The target is a peptidase A1 domain-containing protein from Pentapetalae: MQARIKILASAKEQDVSDARIPLTSGVELGILNYIVTVEIGGRKMTVIVDTGSDLTWVQCQPCRSCYDQKEPLFNPSASPSYRTVSCNLSECQSLAFAIGNTGTCGENPLTCNYVISYGDGSYTNGDLAHDHLNLGKTPVENFVFGCGRNNKGLFGGASGLLGLGRSTLSLVSQTSAIFGGFFSYCLPSTETGASGC

The starting design is an 89-residue minibinder: ERRLYFELPSEALKLFLDFLKENGFTVKFDEIILEFNGAKDIAIIEFVDGSKLFAIYRDDDGKMKIMDEDTKRIVELDEELWNLFFGRR

Here is the predicted structure of the unmutated complex.
């Protein structure tokens, strides 16, 4: 386990190369978590911020069993950059570190399947996939996420979950070449936005 | 090199400041940058001006604690404030 590293940032000037992603309360979606809107395959996905887990996932078409979400389900067929993760790729084998079990392999095609059970009894099951991610203005190529086909739990109207843990498949790990393997919260003291948060 | 910030709504700062006030802490805040590296056991909270440091952690009994690094005063966190930094389990 790694100790937290402190990094002091100037409040006087906004660095335009940084990514600054607004979070909002999930209360209007019926959840107690904070939520964030990202883009996957060019489509807006509003997902739950979760520092307690690693794999990012969204509910995808076609869906075997999905809860009602506010936004349309992610549609792989509408994203030219969408690719399934094959069972023989290292990302499939990295599932053991991200979710505590190995993936299973579909037969035709040989897609990497995942199952996550959360501590509150919620679960997601689907295919591991790549697509283009946008974190605000910052593009992330070949972002690995779960395309959830069978999902149940306390997710309210959110489209899925953003995993901010430390494993090889978390957002933080997948963006380490850009952001150094860290993220921070910024708590603004005013509502003006001029304070640099 | 480049930084990734998640900007919390002003309600989050109010929750944190209200907790600090109710537990006898007084700090001046204009803006807070919180460093978090996904560690399960501990976070260090430092305010932009360097005026205050807190450690947030689980003790050996699994209880959620905040410690003022200057005074070594320790107070138990509620689940709502813990979830601000570590998420639901």
């Amino acid at each position: 386990m790694q100790a937290r590293i402190k990094i002091l940032a100037s409040a006087k000037e906004q660095d335009v190369s940084d990514a600054r992603i607004p979070l909002t309360s999930g209360v209007e979606l019926g959840i107690l978590n904070y939520i964030v809107t990202v883009e996957i395959g060019g489509r807006k996905m509003t997902v739950i911020v979760d520092t307690g887990s690693d794999l990012t996932w969204v509910q995808c078409q076609p869906c075997r069993s999905c809860y009602d979400q506010k936004e349309p389900l992610f549609n792989p067929s509408a994203s030219p950059s969408y690719r399934t993760v094959s069972c023989n790729l290292s990302e499939c084998q990295s599932l053991a570190f991200a979710i505590g079990n190995t993936g299973t392999c579909g037969e035709n095609p040989l897609t990497c399947n995942y199952v996550i059970s959360y501590g509150d009894g919620s679960y997601t099951n689907g295919d591991l996939a790549h697509d283009h991610l946008n974190l605000g203005k910052t593009p992330v190529e070949n972002f690995v996420f779960g395309c959830g086909r069978n999902n149940k739990g306390l997710f309210g109207g959110a489209s899925g979950l953003l995993g901010l843990g430390r494993s090889t498949l978390s957002l933080v790990s997948q963006t380490s070449a850009i952001f150094g393997g860290f993220f921070s919260y910024c708590l603004p003291s005013t509502e003006t936005g001029a304070s640099g948060c | 090199e480049r930084r990734l910030y998640f900007e919390l709504p002003s309600e989050a700062l109010k929750l944190f400041l209200d907790f600090l006030k109710e537990n006898g802490f007084t700090v001046k805040f204009d803006e807070i940058i919180l460093e978090f590296n996904g560690a399960k056991d501990i976070a260090i909270i430092e305010f932009v001006d360097g005026s205050k440091l807190f450690a947030i952690y689980r003790d050996d009994d699994g209880k959620m604690k905040i410690m003022d690094e200057d005074t070594k005063r320790i107070v138990e966190l509620d689940e709502e404030l813990w979830n601000l930094f570590f998420g639901r389990r």

The site centers on a target strand running from Phe183 to Leu187. The binder's first strand pairs with it and with the target segment from Ala19 to Leu23, while the binder's second strand pairs along its other edge. Near its C-terminus, the binder reaches target Tyr34 and Thr51. All structures and binding effects described here are computed, not measured. Each round modifies the best design so far, called the baseline.

In round 1, the predicted effect of L4Y+L8M+P9I+E35F on binding is strongly negative. The variant has no reliable docked structure, so only the old contacts can guide us. Binder Leu4 lies against target Phe179 and Phe183, Leu8 against target Tyr34, Tyr185 and Leu187, and Pro9 against target Tyr34. Reshaping these hydrophobic contacts may spoil the fit, but no single replacement can be blamed.

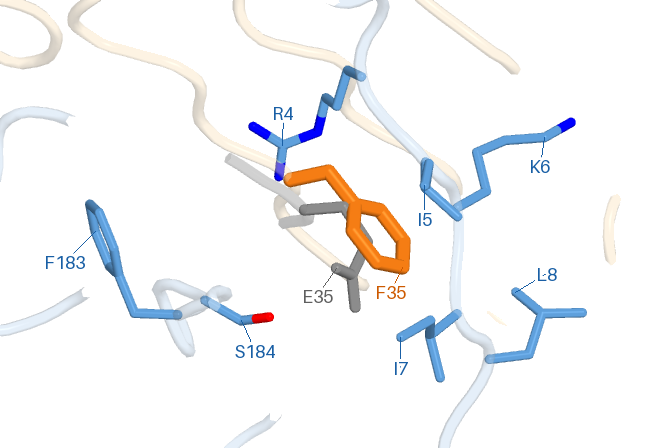
E35F, with the variant laid onto the earlier design's pose near target Phe183 and Ser184, shows the old side chain in gray, the new in orange and target residues in blue. Each close-up shows one of several predicted models, with close polar atoms joined by dashes; the text counts only contacts that most of the models share.

If we introduce P9R+A12F+D30N+A39R in round 2, we see looser predicted binding. Again the pose is uncertain. Binder Ala12, Asp30 and Ala39 only graze the target, whereas Pro9 rests on target Tyr34. Trading that compact ring for a long, charged arginine is one plausible cost.

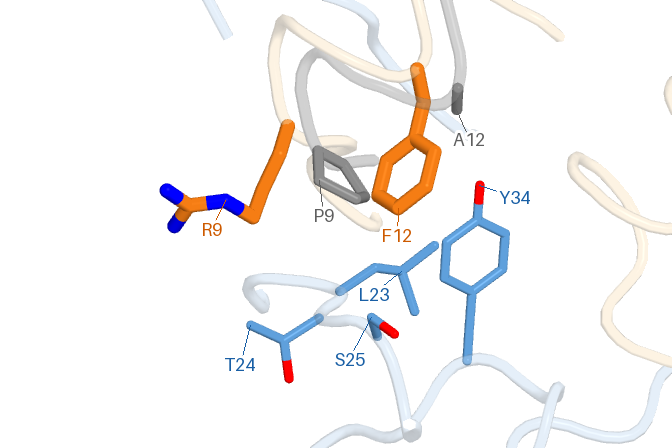
P9R and A12F are shown with target Leu23, Thr24, Ser25 and Tyr34.

The round 3 variant, R3M+L4E+L8K+R88Y, is predicted to bind much worse. It cannot be placed with confidence. Binder Leu4 and Leu8 both become charged, and burying charge among the target's aromatic and aliphatic side chains would probably be costly.

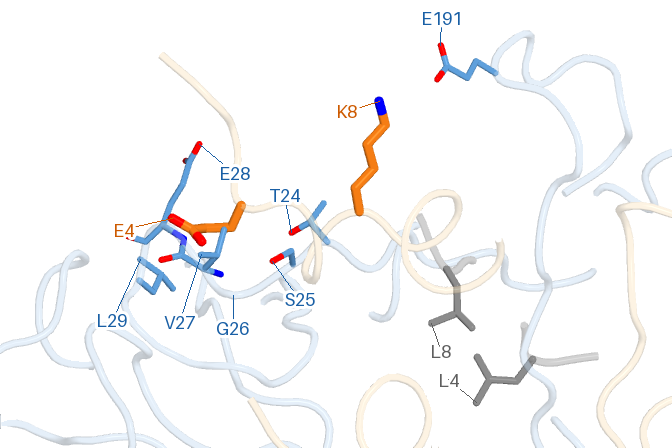
L8K and L4E, with the variant laid onto the earlier design's pose, are shown with target Thr24 through Leu29 and Glu191.

With L34I+D41S in round 4, predicted affinity stays about level with the baseline. In the binder's second strand, Ile34 keeps both the backbone pairing and the packing that Leu34 has with target Tyr185, as suits an exchange of similar hydrophobic residues. Binder position 41 has no consistent target contact before or after.

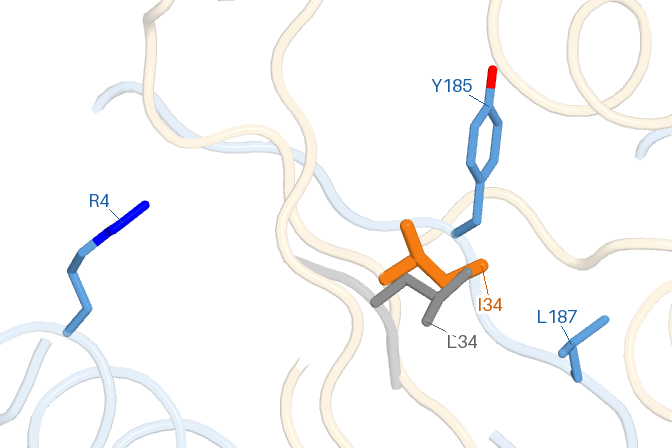
L34I is shown with target Arg4, Tyr185 and Leu187.

Round 5 examines Y5I+L13H+E35D+A39G, which improves predicted binding. Binder Ile5 retains the backbone bonds to target Ala19 and Ile21 and the contact with Arg20, but gives up the tyrosine's packing on Asp18 and Ser184. Binder His13 keeps target Leu187 and loses Ser189, while positions 35 and 39 remain peripheral. Isoleucine generally favors strands, which may help, but the contacts do not explain the gain. All four replacements enter the baseline.

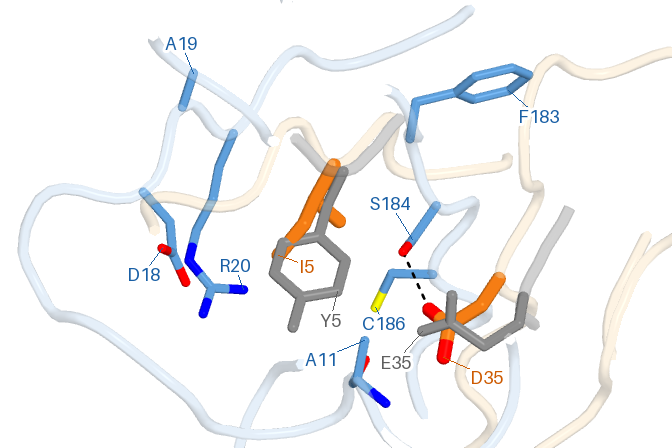
Y5I and E35D are shown with target Asp18, Ala19, Arg20, Phe183 and Ser184.

In round 6, the computed effect of E1D+R3N+L8N+G39I is strongly negative. No dependable pose emerges. Binder Arg3 loses the long side chain that lies against target Asp18, and Leu8 becomes a small polar residue in hydrophobic surroundings. As in rounds 1 and 3, a large decline accompanies the loss of Leu8, though always alongside other replacements.

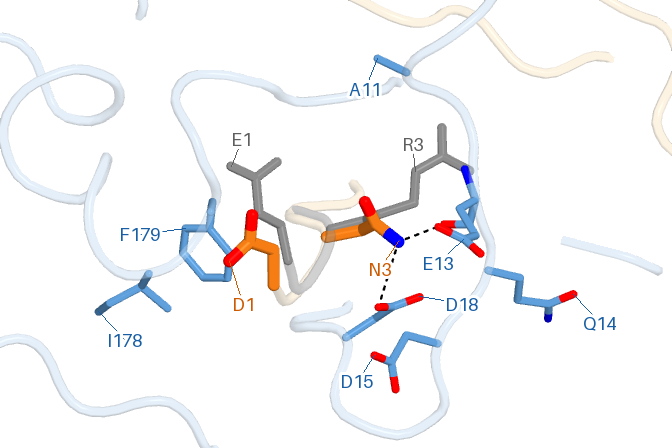
R3N and E1D are shown with target Asp15, Asp18, Ile178 and Phe179.

Introducing I5T+P9F in round 7 gives looser predicted binding. Binder Thr5 preserves the strand pairing but no longer packs against target Arg20. Binder Phe9 touches target Pro188, abandoning the proline's contacts with Thr24 and Tyr34. A new salt bridge from binder Glu7 to target Arg20 apparently does not make up for the lost packing.

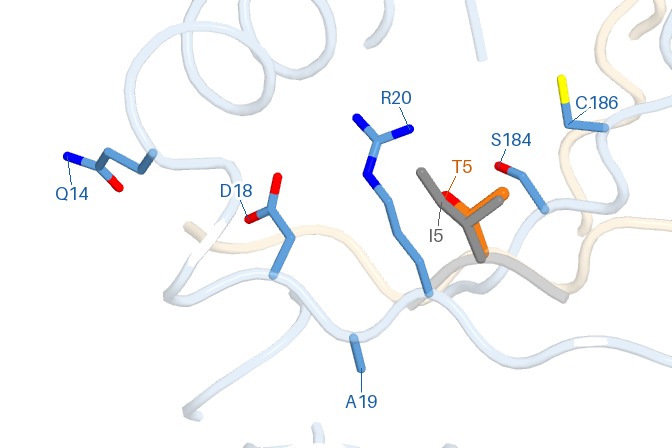
I5T is shown with target Asp18, Ala19, Arg20, Ser184 and Cys186.

The L34V variant of round 8 is predicted to bind better. Binder Val34 keeps the backbone pairing and packing with target Tyr185, though it loses the contact that leucine now makes with Leu187. Elsewhere, binder Phe36 gains target Thr51 and binder Arg89 gains target Tyr118. Since isoleucine brought no gain in round 4, valine's smaller size may matter more than its branching, perhaps letting its neighbors settle closer. Val34 is carried forward.

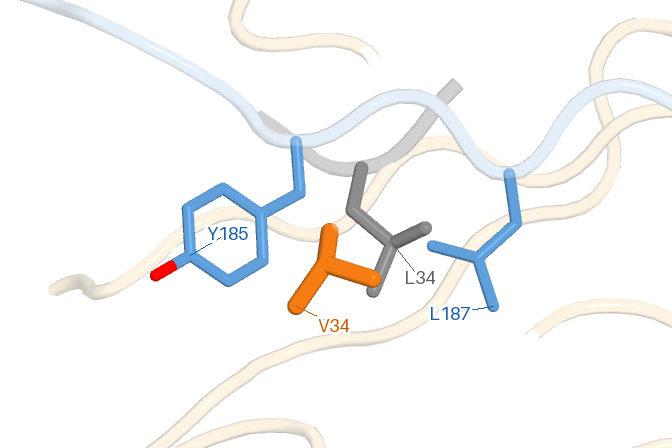
L34V is shown with target Tyr185 and Leu187.

With E31A+R89F in round 9, predicted affinity rises above the baseline. Binder Ala31 gives up the glutamate's hydrogen bonds to the backbone of target Gly196 and Cys197. At the binder's C-terminus, Phe89 forfeits the arginine's salt bridge with target Asp120, but adds Ile48 and Leu161 to its packing on Tyr118 and Phe155. An aromatic ring plausibly suits this largely hydrophobic patch, although the two effects cannot be separated. Both replacements are kept.

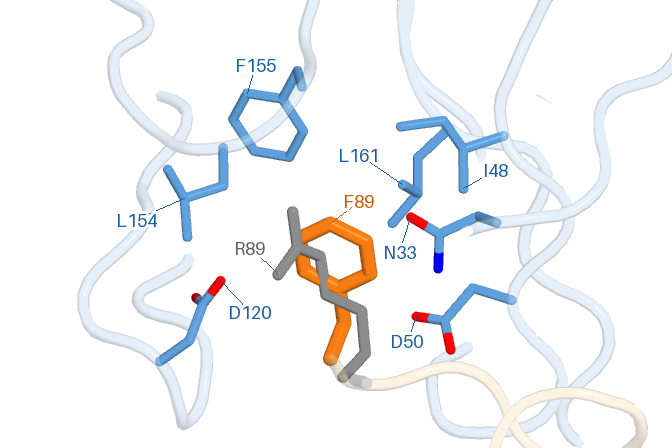
R89F is shown with target Ile48, Asp50, Asp120, Phe155 and Leu161.

Round 10 examines I33D, which impairs predicted binding. Binder Ile33 packs against target Cys186, whereas the aspartate only brushes Tyr185 and Cys197. Binder Arg3 also loses its salt bridge with target Asp18. Aspartate is a poor strand former and a poor partner for a nonpolar surface, and either property could contribute.

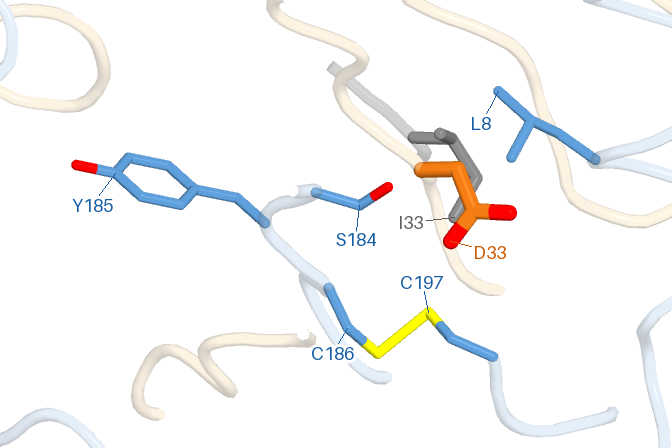
I33D is shown with target Ser184, Tyr185, Cys186 and Cys197.

In round 11, the predicted effect of F86S is strongly negative. Binder Phe86, in the second helix, hydrogen-bonds to target Thr51 through its backbone. Serine keeps that bond and adds one to target Tyr185, so the local contacts do not explain the decline. However, binder Phe36 and Phe85 both lose hold of target Thr51, suggesting that the large ring helps organize this corner of the binder.

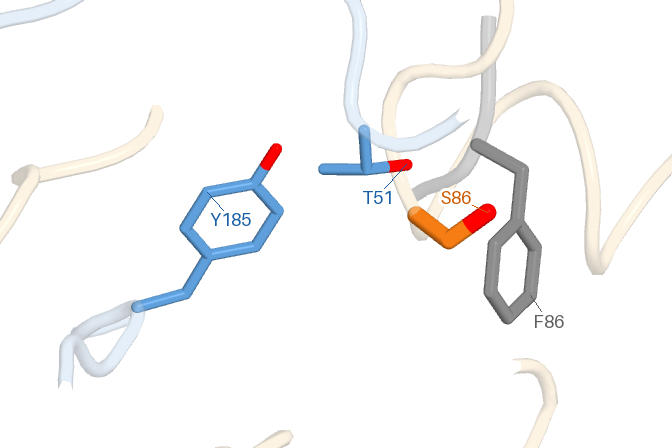
F86S is shown with target Thr51 and Tyr185.

If we introduce R3K+I5L+H13L+F85L in round 12, we see tighter predicted binding. Binder Leu5 adds packing on target Arg20, Ser184, Tyr185 and Cys186, where isoleucine in this baseline offers only backbone pairing. Binder Lys3 loses the salt bridge with target Asp18 but also avoids the like charge of Arg20. Binder Leu13 returns to its starting contacts, and Leu85 largely withdraws from the target. The broader reach of Leu5 is an attractive but untested explanation. All four replacements join the baseline.

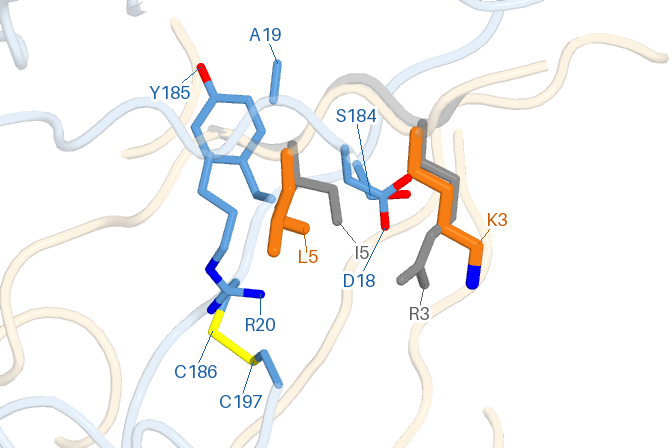
I5L and R3K are shown with target Asp18, Arg20, Ser184, Tyr185 and Cys186.

The round 13 variant, L5V+F6Y+A12P+L84W, is predicted to bind much worse. Binder Val5 loses the leucine's side-chain packing. Binder Tyr6 keeps the phenylalanine's contacts but brings a hydroxyl among target Ile21, Leu23, Leu164 and Phe183. Proline at binder position 12 may strain the first helix, while Trp84 simply retains target Leu32. Several of these changes could share the cost.

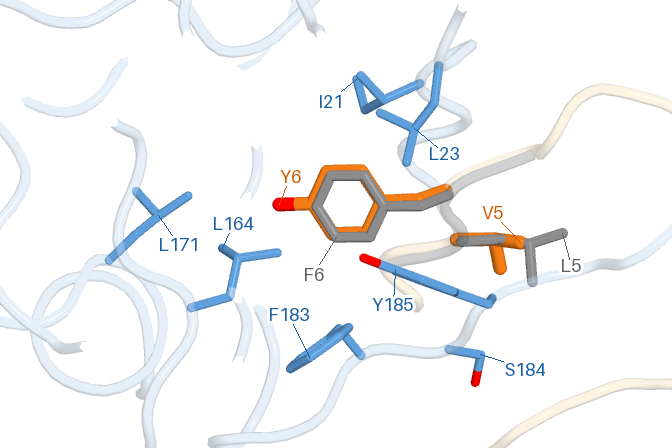
F6Y and L5V are shown with target Ile21, Leu23, Leu164, Phe183 and Tyr185.

With G87P in round 14, predicted affinity falls far below the baseline. Binder Gly87 hardly contacts the target, while proline packs on and hydrogen-bonds to target Thr51. Yet binder Phe36 loses its packing on that same threonine, and Phe86 loses its backbone pairing with it. The rigid proline probably forces the loop into a shape that displaces better contacts.

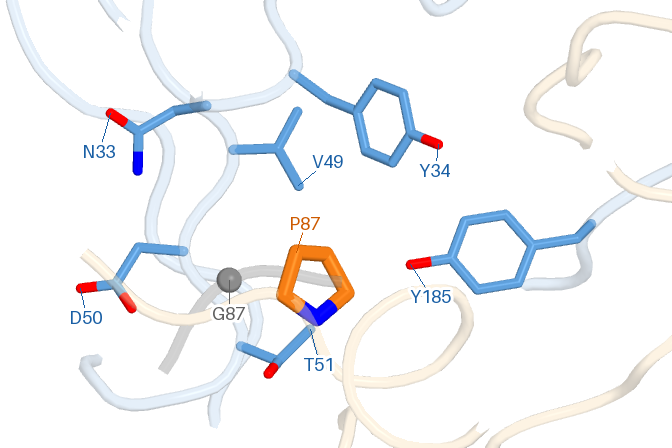
G87P is shown with target Val49, Asp50, Thr51 and Tyr185.

Round 15 examines R2K+S10K+E46K+G87P, which impairs predicted binding. Binder Lys2 lacks the arginine's hydrogen bonds to target Ser17 and Thr138, and Lys10 lacks the serine's bond to target Glu191. Binder Lys46 gains bonds to the backbone of target Leu8, Ala9 and Ala11. Because G87P is harmful alone, the decline cannot be assigned to the lysines.

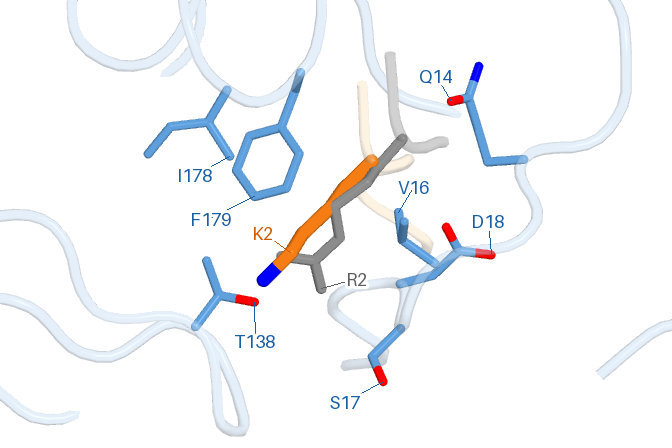
R2K is shown with target Val16, Ser17, Thr138, Ile178 and Phe179.

In round 16, the predicted effect of K3R is roughly neutral. Binder Arg3 regains the salt bridge with target Asp18 but again approaches the positive Arg20, and the two effects may cancel. This suggests that the round 12 gain comes from its other replacements. The baseline keeps Lys3.

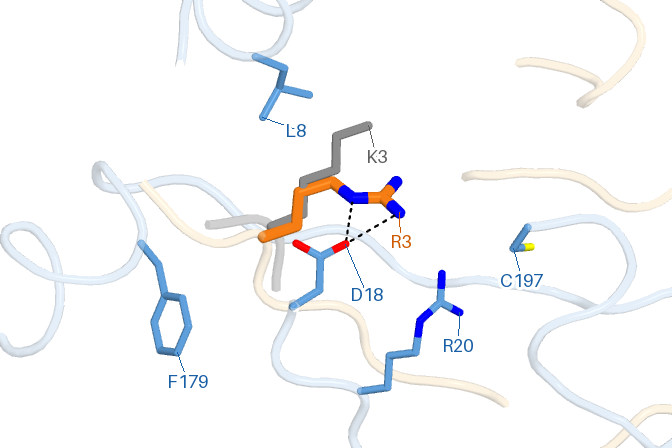
K3R is shown with target Asp18, Arg20 and Phe179.

Introducing F36D in round 17 gives much looser predicted binding. Binder Phe36 packs against target Thr51, Phe183 and Tyr185 and pairs with the backbone of Phe183. Aspartate retains only side-chain contact with Phe183, and binder Asn37 loses target Phe182. A short, charged side chain seems unable to cover this aromatic surface or hold the end of the strand in place.

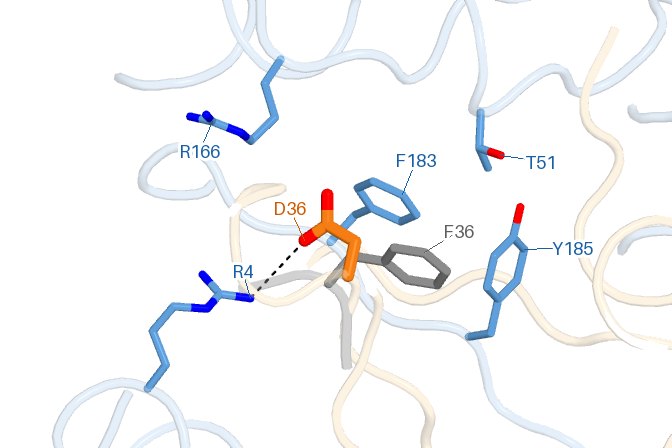
F36D is shown with target Thr51, Arg166, Phe183 and Tyr185.

The best design is the round 12 variant, predicted with a confident interface to bind far better than the start. It carries R3K+Y5L+E31A+L34V+E35D+A39G+F85L+R89F, and its sequence is: ERKLLFELPSEALKLFLDFLKENGFTVKFDAIIVDFNGGKDIAIIEFVDGSKLFAIYRDDDGKMKIMDEDTKRIVELDEELWNLLFGRF

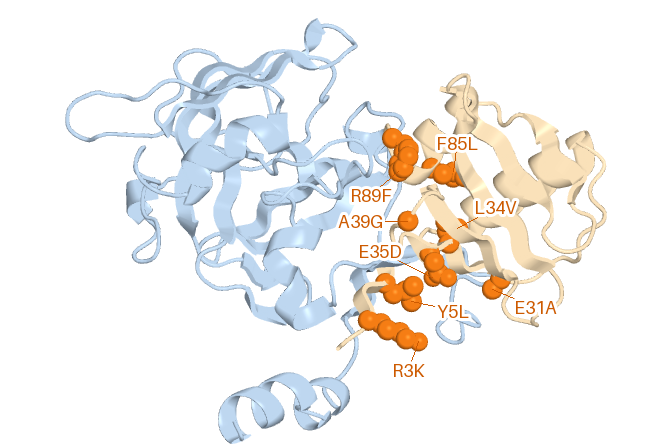
The whole final complex has the target in pale blue, the binder in pale orange and side chains that differ from the start as orange spheres.

The predictions favor a binder that pairs with both edges of the target's Phe183 to Leu187 strand and covers the surrounding hydrophobic surface. On the binder, single replacements support phenylalanine at positions 36 and 86, a nonpolar residue such as isoleucine at 33, a small valine at 34 and a flexible glycine at 87. Evidence from combined replacements points to Leu4, Leu5, Phe6, Leu8 and Pro9 along the first strand and the loop after it. Either lysine or arginine serves at binder position 3, beside target Asp18. Binder Phe89 arrives with a predicted gain, but its contacts do not persist in the final structure, so its role is less certain.

The predictions disfavor charged or small polar residues at the hydrophobic positions, and proline at binder position 87. They also caution against judging a replacement by its own new contacts, since Ser86 and Pro87 each add hydrogen bonds while their neighbors lose their grip on target Thr51.